# Reshaping an antibody against a SnoaL-like protein

The surface this antibody covers is mostly helical and polar, with acidic side chains among asparagines, serines and a few leucines. It belongs to a SnoaL-like domain-containing protein from Cyclobacterium.

Target sequence: MKKLFTTAILALSILMIYCNDSVKPKNTANEVLDLFVSSVNDKNLDSLNAVFSSKAKIYEQGSVDDSWEHYRDGHLGKEIEEMQEMTFSVEVAESLVNKEMALLQGNYLIKGEMQGQQINSAGLVTLSMQVEEDMRKIVHLQFSRGCK

Starting antibody Fv: VH: DVQLQESGPSLVKPSQTLSLTCSVTGDSMGSSSWSWIRKFPGNRLEYMGFVTSSGLALYNPSLKSRISITRDTSKNQYYLDLNSVTTEDTATYYCANSNFKYWGQGTLVTVSA VL: DIVLTQSPATLSVTPGNSVSLSCRASQSVDNSLHWYQQKSHESPRLLIKYATKSLSGIPSRFSGSGSGTDFTLSINSVETEDFGMYFCQQGNLSPTTFGGGTKLEIK

Computed backbone of the complex, before any changes:
């Protein structure tokens, strides 16, 4: 009787402490976004390894990359390598942030030159973040080019 | 064409603050991220940290409480402050962009009594 | 921190011969392994990024291979301008770390 109740009480106390303390991240959603945008502008795929969850999903114009590694080594890596004088920006229109999750919605703009052609692409972007090991990371990224 | 140049003292006494400046030309500080790296005697390289276009600084944990990296976009400069230096901080200090494609020439800083 | 072990520490070669420089990571760094050349009194020069991708303007005699923990920089037909230090660097896990270097010198 005493050992069973003592074990159950201790287990509940551990769960309650864990739930109260383990979720606050060391970084903010805005810091993750800043690092994402600056890393793309710097053509620095290595700093993006710290920004994305390994399980991130990236959606673009009806295509999906099922992991950060696939997106990094494929589409993103090629565009960063080929784009000259690239600038990338995100303007957040709406955000919903708590200690466990963040959702940022807004507009993106990419300018640059690729194979002698001027690039000026604008559209919508959505980023979702979750906390992994005390750090917020991007788990979902979606781009959609504007209609014209 | 991006160019970086380090400037600052070549001799610093123990317990003082080492302060260096990186001047950037050919790019805007407000659109890029910039790093500090040092090379010790014996050719060991150490990444120190960087500052983003918005002023967010990220540091190597080995330097955590001693390091500060800041910027002044109006002067197109960014700075390294390393507090409480010892002779073990004697190194050649480089500024570089965050993907390490562009490097300054490096400046040797000796920490000696 | 991820330790990068470069070998050999010094490599003596006669110009015209080919060499391979090794970099071994203490744990997987996927393809986030980069190679630099540093000549005396110069800053590092990025040669190969992401294990195999040469930068524009790098002579074709330089090539990189490997993934995970074992990486190689190959120099086919070494030229006199190639002598100097070579470093590997990983960016997969924070903090970014560098190898101890390989000195390539004339035999």

All structures and binding outcomes here are computed, not measured. Each step makes replacements in the template, the best design so far. Antibody residues are marked VH or VL and numbered sequentially along each chain; unmarked residues are the target's.

## 1. VH 52 and 54

How would VH threonine 52 to leucine and VH serine 54 to arginine change the interaction? Both original hydroxyls hydrogen-bond to Asp34, and the threonine rests against Ser38.

Prediction: They would weaken it. No reliable binding pose emerges, perhaps because larger side chains crowd Asp34. The template stays.

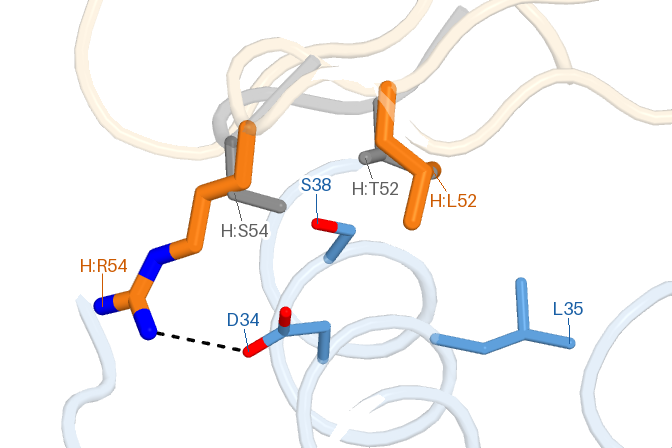
VH threonine 52 to leucine and serine 54 to arginine near Asp34 and Ser38, with old side chains gray, new ones orange and target residues blue. The close-ups each come from a single predicted structure, whose polar contacts are dashed; the description keeps to bonds found in a majority of the models.

## 2. VH 32 and 98

What verdict would you give VH serine 32 to glycine with VH serine 98 to glycine? The first serine grazes Asp42; the second hydrogen-bonds to Asp42 and Asn44.

Prediction: Strongly unfavourable, so the template stays. The complex is too uncertain to show why.

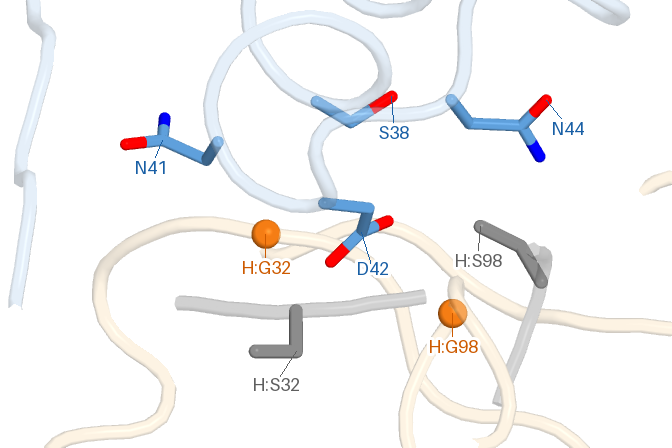
VH serines 32 and 98 to glycine, near Asp42 and Asn44.

## 3. VH 56 and VL 32

Which way does affinity move with VH leucine 56 to lysine and VL serine 32 to glycine? The leucine lies against Glu31; the serine hydrogen-bonds to Asp46 and Asn49.

Prediction: Sharply downward, with no dependable pose. Losing the hydroxyl or the leucine's packing could be responsible. Neither replacement is kept.

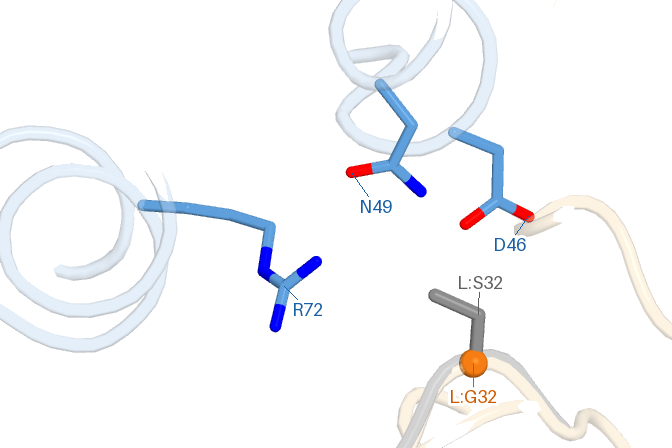
VL serine 32 to glycine, overlaid on the earlier pose near Asp46 and Asn49.

## 4. VH 31, 32, 54 and 100

Are VH serine 31 to isoleucine, serine 32 to glycine, serine 54 to glycine and phenylalanine 100 to leucine an upgrade? VH Ser31 brushes Asn41 and Asp42, VH Ser32 brushes Asp42, and VH Ser54 hydrogen-bonds to Asp34. The phenylalanine has no steady contact.

Prediction: Yes, and this becomes the template. VH Gly32 makes a backbone hydrogen bond to Asp42, and a like-charge approach between VL Asp30 and Glu69 disappears. Both may help, though no replacement can be credited alone. VH Ile31 only grazes Asp42, and VH Gly54 only grazes Asp34.

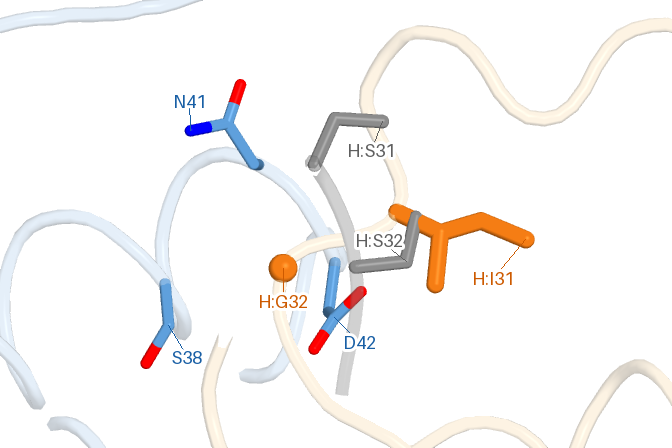
VH serine 31 to isoleucine and serine 32 to glycine, near Asn41 and Asp42.

## 5. VH 54 and VL 50

How would VH glycine 54 to valine and VL tyrosine 50 to phenylalanine change the interaction? The glycine skims Asp34. The tyrosine packs against Leu45 and Asp46 and hydrogen-bonds to their backbone.

Prediction: They would weaken it greatly, leaving no reliable pose. Phenylalanine lacks the bonding hydroxyl, and valine may be too bulky. The template stays.

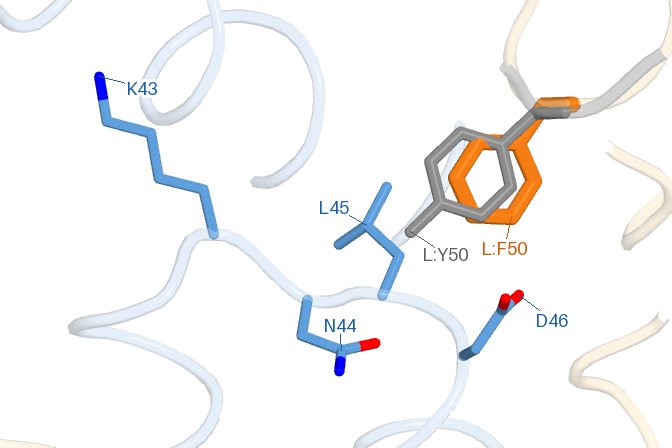
VL tyrosine 50 to phenylalanine, overlaid on the earlier pose near Leu45 and Asp46.

## 6. VH 30 and 56

What is the verdict on VH glycine 30 to phenylalanine with VH leucine 56 to lysine? The glycine lightly touches Asn41, Asp42, Met86 and Thr87; the leucine meets Glu31.

Prediction: Strongly unfavourable, and both are dropped. No convincing complex forms. The ring may not fit, and lysine has now featured in two setbacks despite the nearby acids.

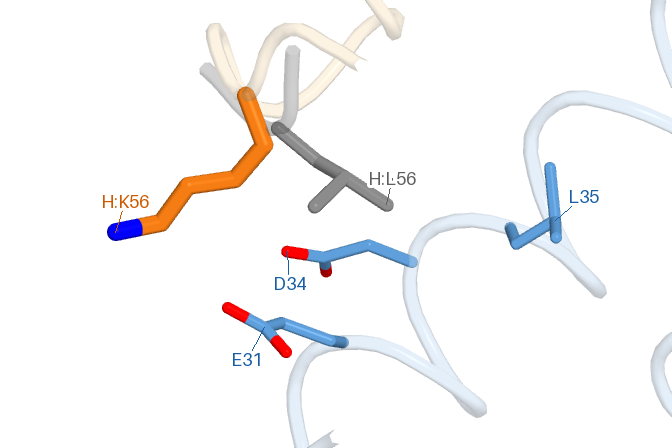
VH leucine 56 to lysine, near Glu31 and Asp34.

## 7. VH 32 and 55, VL 50 and 91

Where does affinity go with VH glycine 32 to serine, VH glycine 55 to asparagine, VL tyrosine 50 to tryptophan and VL glycine 91 to arginine? VH Gly32 bonds to Asp42, and VL Tyr50 holds Leu45 and Asp46. VH Gly55 skims Asp34, and VL Gly91 skims Asp46.

Prediction: Steeply downward, without a dependable pose. Every replacement adds bulk, so crowding is plausible. The template stays.

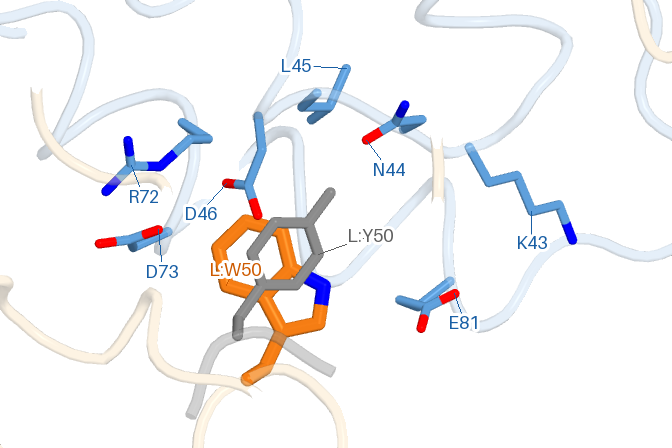
VL tyrosine 50 to tryptophan, near Leu45 and Asp46.

## 8. VH 53 and 98

Is VH serine 53 to alanine with VH serine 98 to glycine an upgrade? The first serine has no steady contact; the second bonds to Asp42 and Asn44.

Prediction: Yes, and both are carried forward. VH Gly98 keeps a backbone bond to Asn44, VH Ala53 brushes Ser38, and VH Ile31 now packs against Asn41. Better packing may offset the lost serine bonds and a lost link from VL Ser32 to Asn49. Both glycines from step 2 are now in the template, suggesting that context matters.

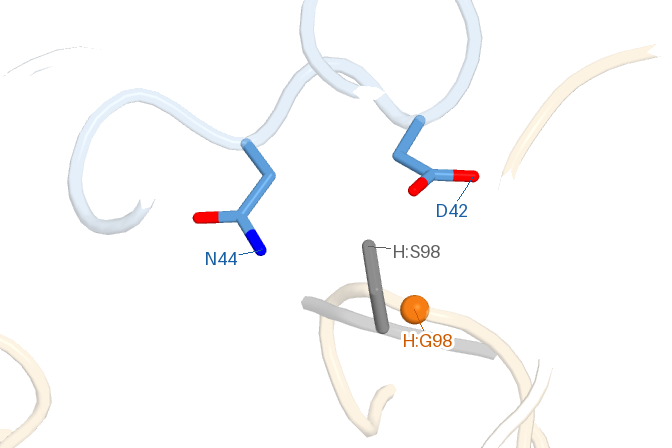
VH serine 98 to glycine, near Asp42 and Asn44.

## 9. VH 31 and 56

How would VH isoleucine 31 to leucine and VH leucine 56 to valine change the interaction? The current residues rest on Asn41 and Glu31, respectively.

Prediction: They would weaken it, so the template stays. VH Leu31 adds Thr87 to its contacts, VH Val56 adds Asp34, and new backbone bonds reach Ser38 and Asp34. These gains leave the decline unexplained.

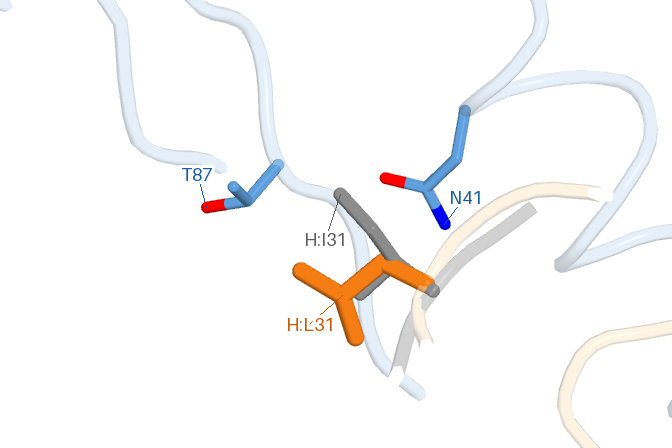
VH isoleucine 31 to leucine, near Asn41 and Thr87.

## 10. VH 52 and VL 34

What verdict fits VH threonine 52 to lysine with VL histidine 34 to asparagine? The threonine bonds to Asp34 and packs against it and Ser38; the histidine bonds to Asp46.

Prediction: Strongly unfavourable, with no reliable pose. These aspartates may need precisely placed hydrogen bonds more than a nearby positive charge. Neither replacement is kept.

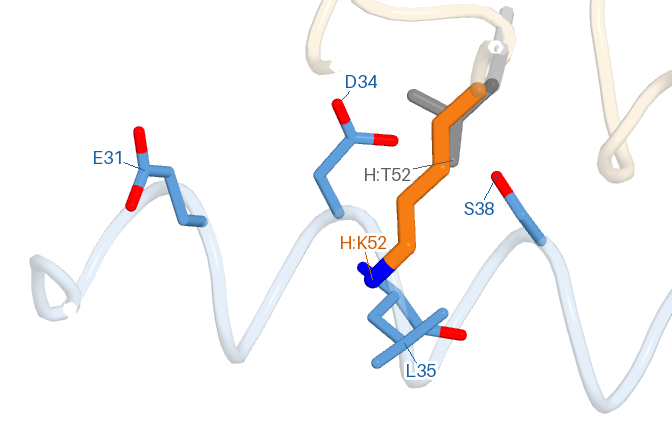
VH threonine 52 to lysine, overlaid on the earlier pose near Asp34 and Ser38.

## 11. VH 30 and VL 92

Which way does affinity move with VH glycine 30 to serine and VL asparagine 92 to serine? The glycine now has no steady contact; the asparagine hydrogen-bonds to Asn49.

Prediction: Upward, giving a new template. Neither serine steadily touches the target, so the contacts do not explain the gain.

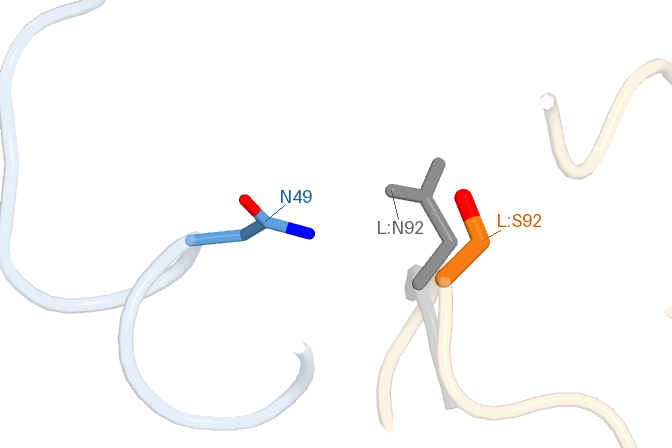
VL asparagine 92 to serine, near Asn49.

## 12. VH 31 and 52, VL 32 and 50

Are VH isoleucine 31 to leucine, VH threonine 52 to serine, VL serine 32 to aspartate and VL tyrosine 50 to arginine an upgrade? In order, the current residues contact Asn41 and Thr87, Asp34 and Ser38, Asp46, and Leu45.

Prediction: No, a large downgrade, and the template stays. No trustworthy pose remains. The new aspartate may repel Asp46, while the tyrosine's packing is also sacrificed.

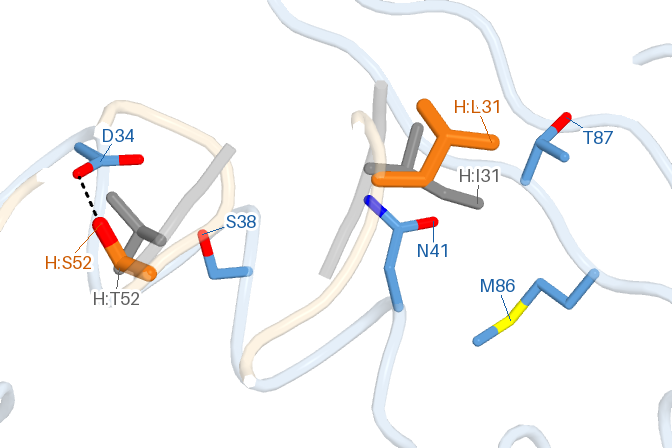
VH isoleucine 31 to leucine and threonine 52 to serine, near Asn41, Thr87, Asp34 and Ser38.

## 13. VH 31 and VL 50

How would VH isoleucine 31 to proline and VL tyrosine 50 to aspartate change the interaction? The isoleucine lies against Asn41 and Thr87; the tyrosine packs on Leu45 and bonds to its backbone.

Prediction: They would weaken it greatly, and both are dropped. VH Pro31 keeps the packing and adds a backbone bond to Asn41. VL Asp50 loses Leu45 and puts negative charge beside Asp46, making it the likelier cause.

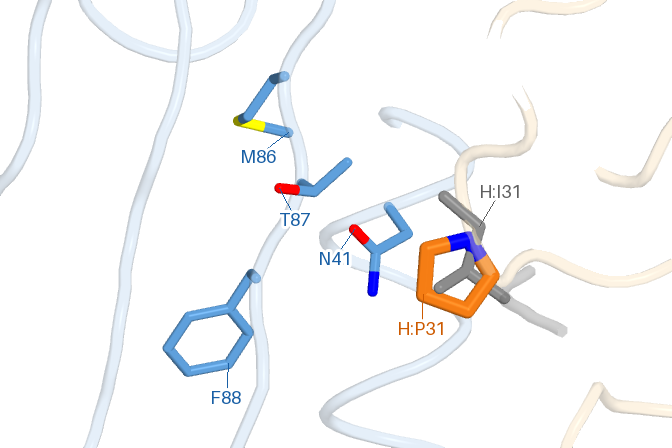
VH isoleucine 31 to proline, near Asn41 and Thr87.

## 14. VH 98 and VL 54

What verdict would you give VH glycine 98 to arginine with VL serine 54 to leucine? The glycine's backbone bonds to Asn44; the serine has no steady contact.

Prediction: Neutral; binding is about flat and the template stays. VH Arg98 packs against Asp42 and Asn44 and bonds to Ser47, perhaps just compensating for the lost backbone bond. VL Leu54 makes no steady contact.

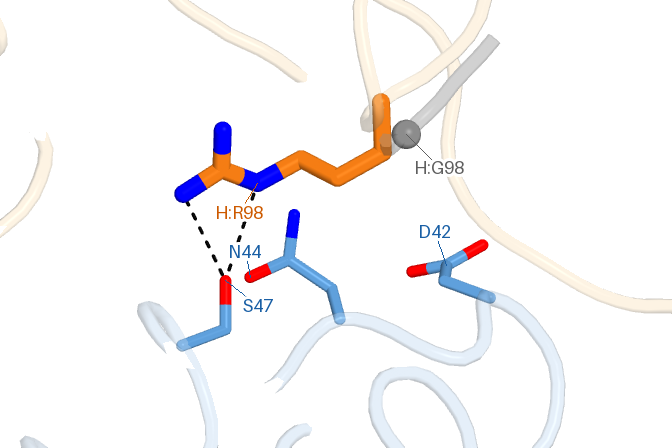
VH glycine 98 to arginine, near Asp42, Asn44 and Ser47.

## 15. VH 29 and VL 95

Where does affinity go with VH methionine 29 to isoleucine and VL proline 95 to arginine? Neither current residue steadily touches the target.

Prediction: Upward, and the pair joins the template. The new residues also lack steady contacts, but VH Gly54 gains a backbone bond to Asp34, and VL Leu93 packs against Leu35 and Ser47. The benefit may come through loop shape.

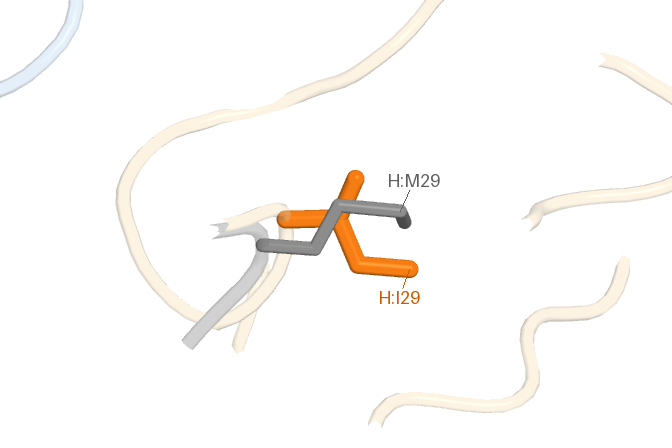
VH methionine 29 to isoleucine, with no target residue close enough to draw.

## 16. VL 30 and 52

Is VL aspartate 30 to glycine with VL threonine 52 to serine an upgrade? Neither current residue has a steady target contact.

Prediction: No, a sideways move, so the template stays. VL Ser92 picks up packing against Asp46 and Ser47, but the replaced positions still make no steady contact, which may explain the flat result.

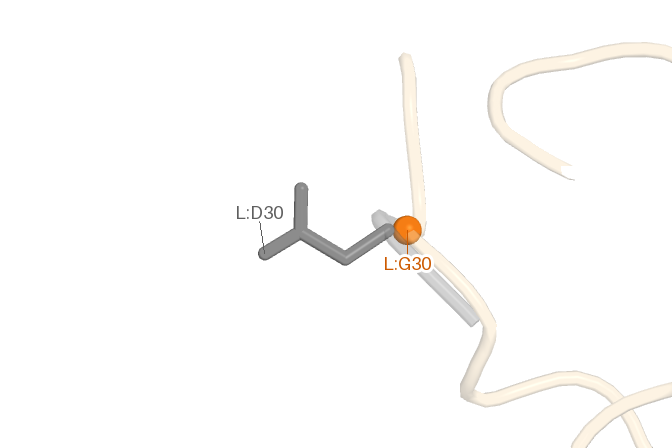
VL aspartate 30 to glycine, with no target residue close enough to draw.

## What this target wants

The best design comes from step 15 and includes the replacements from steps 4, 8 and 11. It is predicted to bind far better than the start, with a confidently modelled interface.

Final sequence: VH: DVQLQESGPSLVKPSQTLSLTCSVTGDSISIGSWSWIRKFPGNRLEYMGFVTAGGLALYNPSLKSRISITRDTSKNQYYLDLNSVTTEDTATYYCANGNLKYWGQGTLVTVSA VL: DIVLTQSPATLSVTPGNSVSLSCRASQSVDNSLHWYQQKSHESPRLLIKYATKSLSGIPSRFSGSGSGTDFTLSINSVETEDFGMYFCQQGSLSRTTFGGGTKLEIK

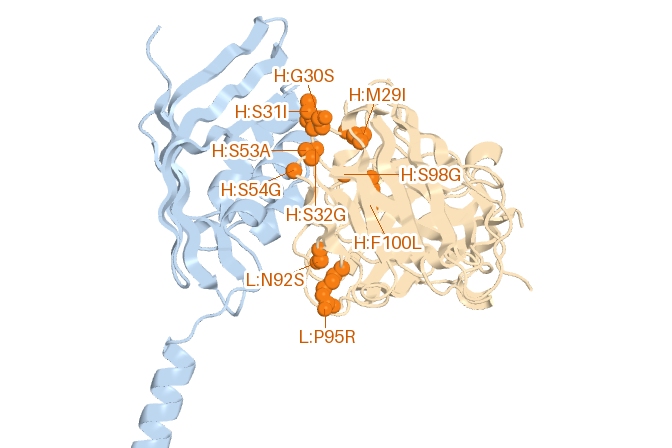
The final complex, with the target pale blue, the antibody pale orange and changed side chains as orange spheres.

The predictions favor compact hydrogen-bonding side chains at the aspartates: VH Thr52 for Asp34, VH Ser33 for Asp42, and VL Ser32 and VL His34 for Asp46. Backbone bonds from VH Gly54 to Asp34 and VH Gly98 to Asn44 accompany them, while VH Asn99 bonds to the backbone of Asp42 and VL Lys49 pairs with Glu81.

For packing, they favor VH Ile31 on Asn41, VH Leu56 on Glu31, and VH Phe50 and VL Leu93 on Leu35. VL Tyr50 supplies both a ring and a hydroxyl at Leu45.

Every variant altering VH Thr52, VH Leu56, VL Ser32 or VL Tyr50 is predicted to bind worse, though always alongside other replacements. The predictions lean toward keeping those residues, avoiding bulk at VH 54 and negative charge near Asp46, and not counting on added lysine or arginine just because the surface is acidic.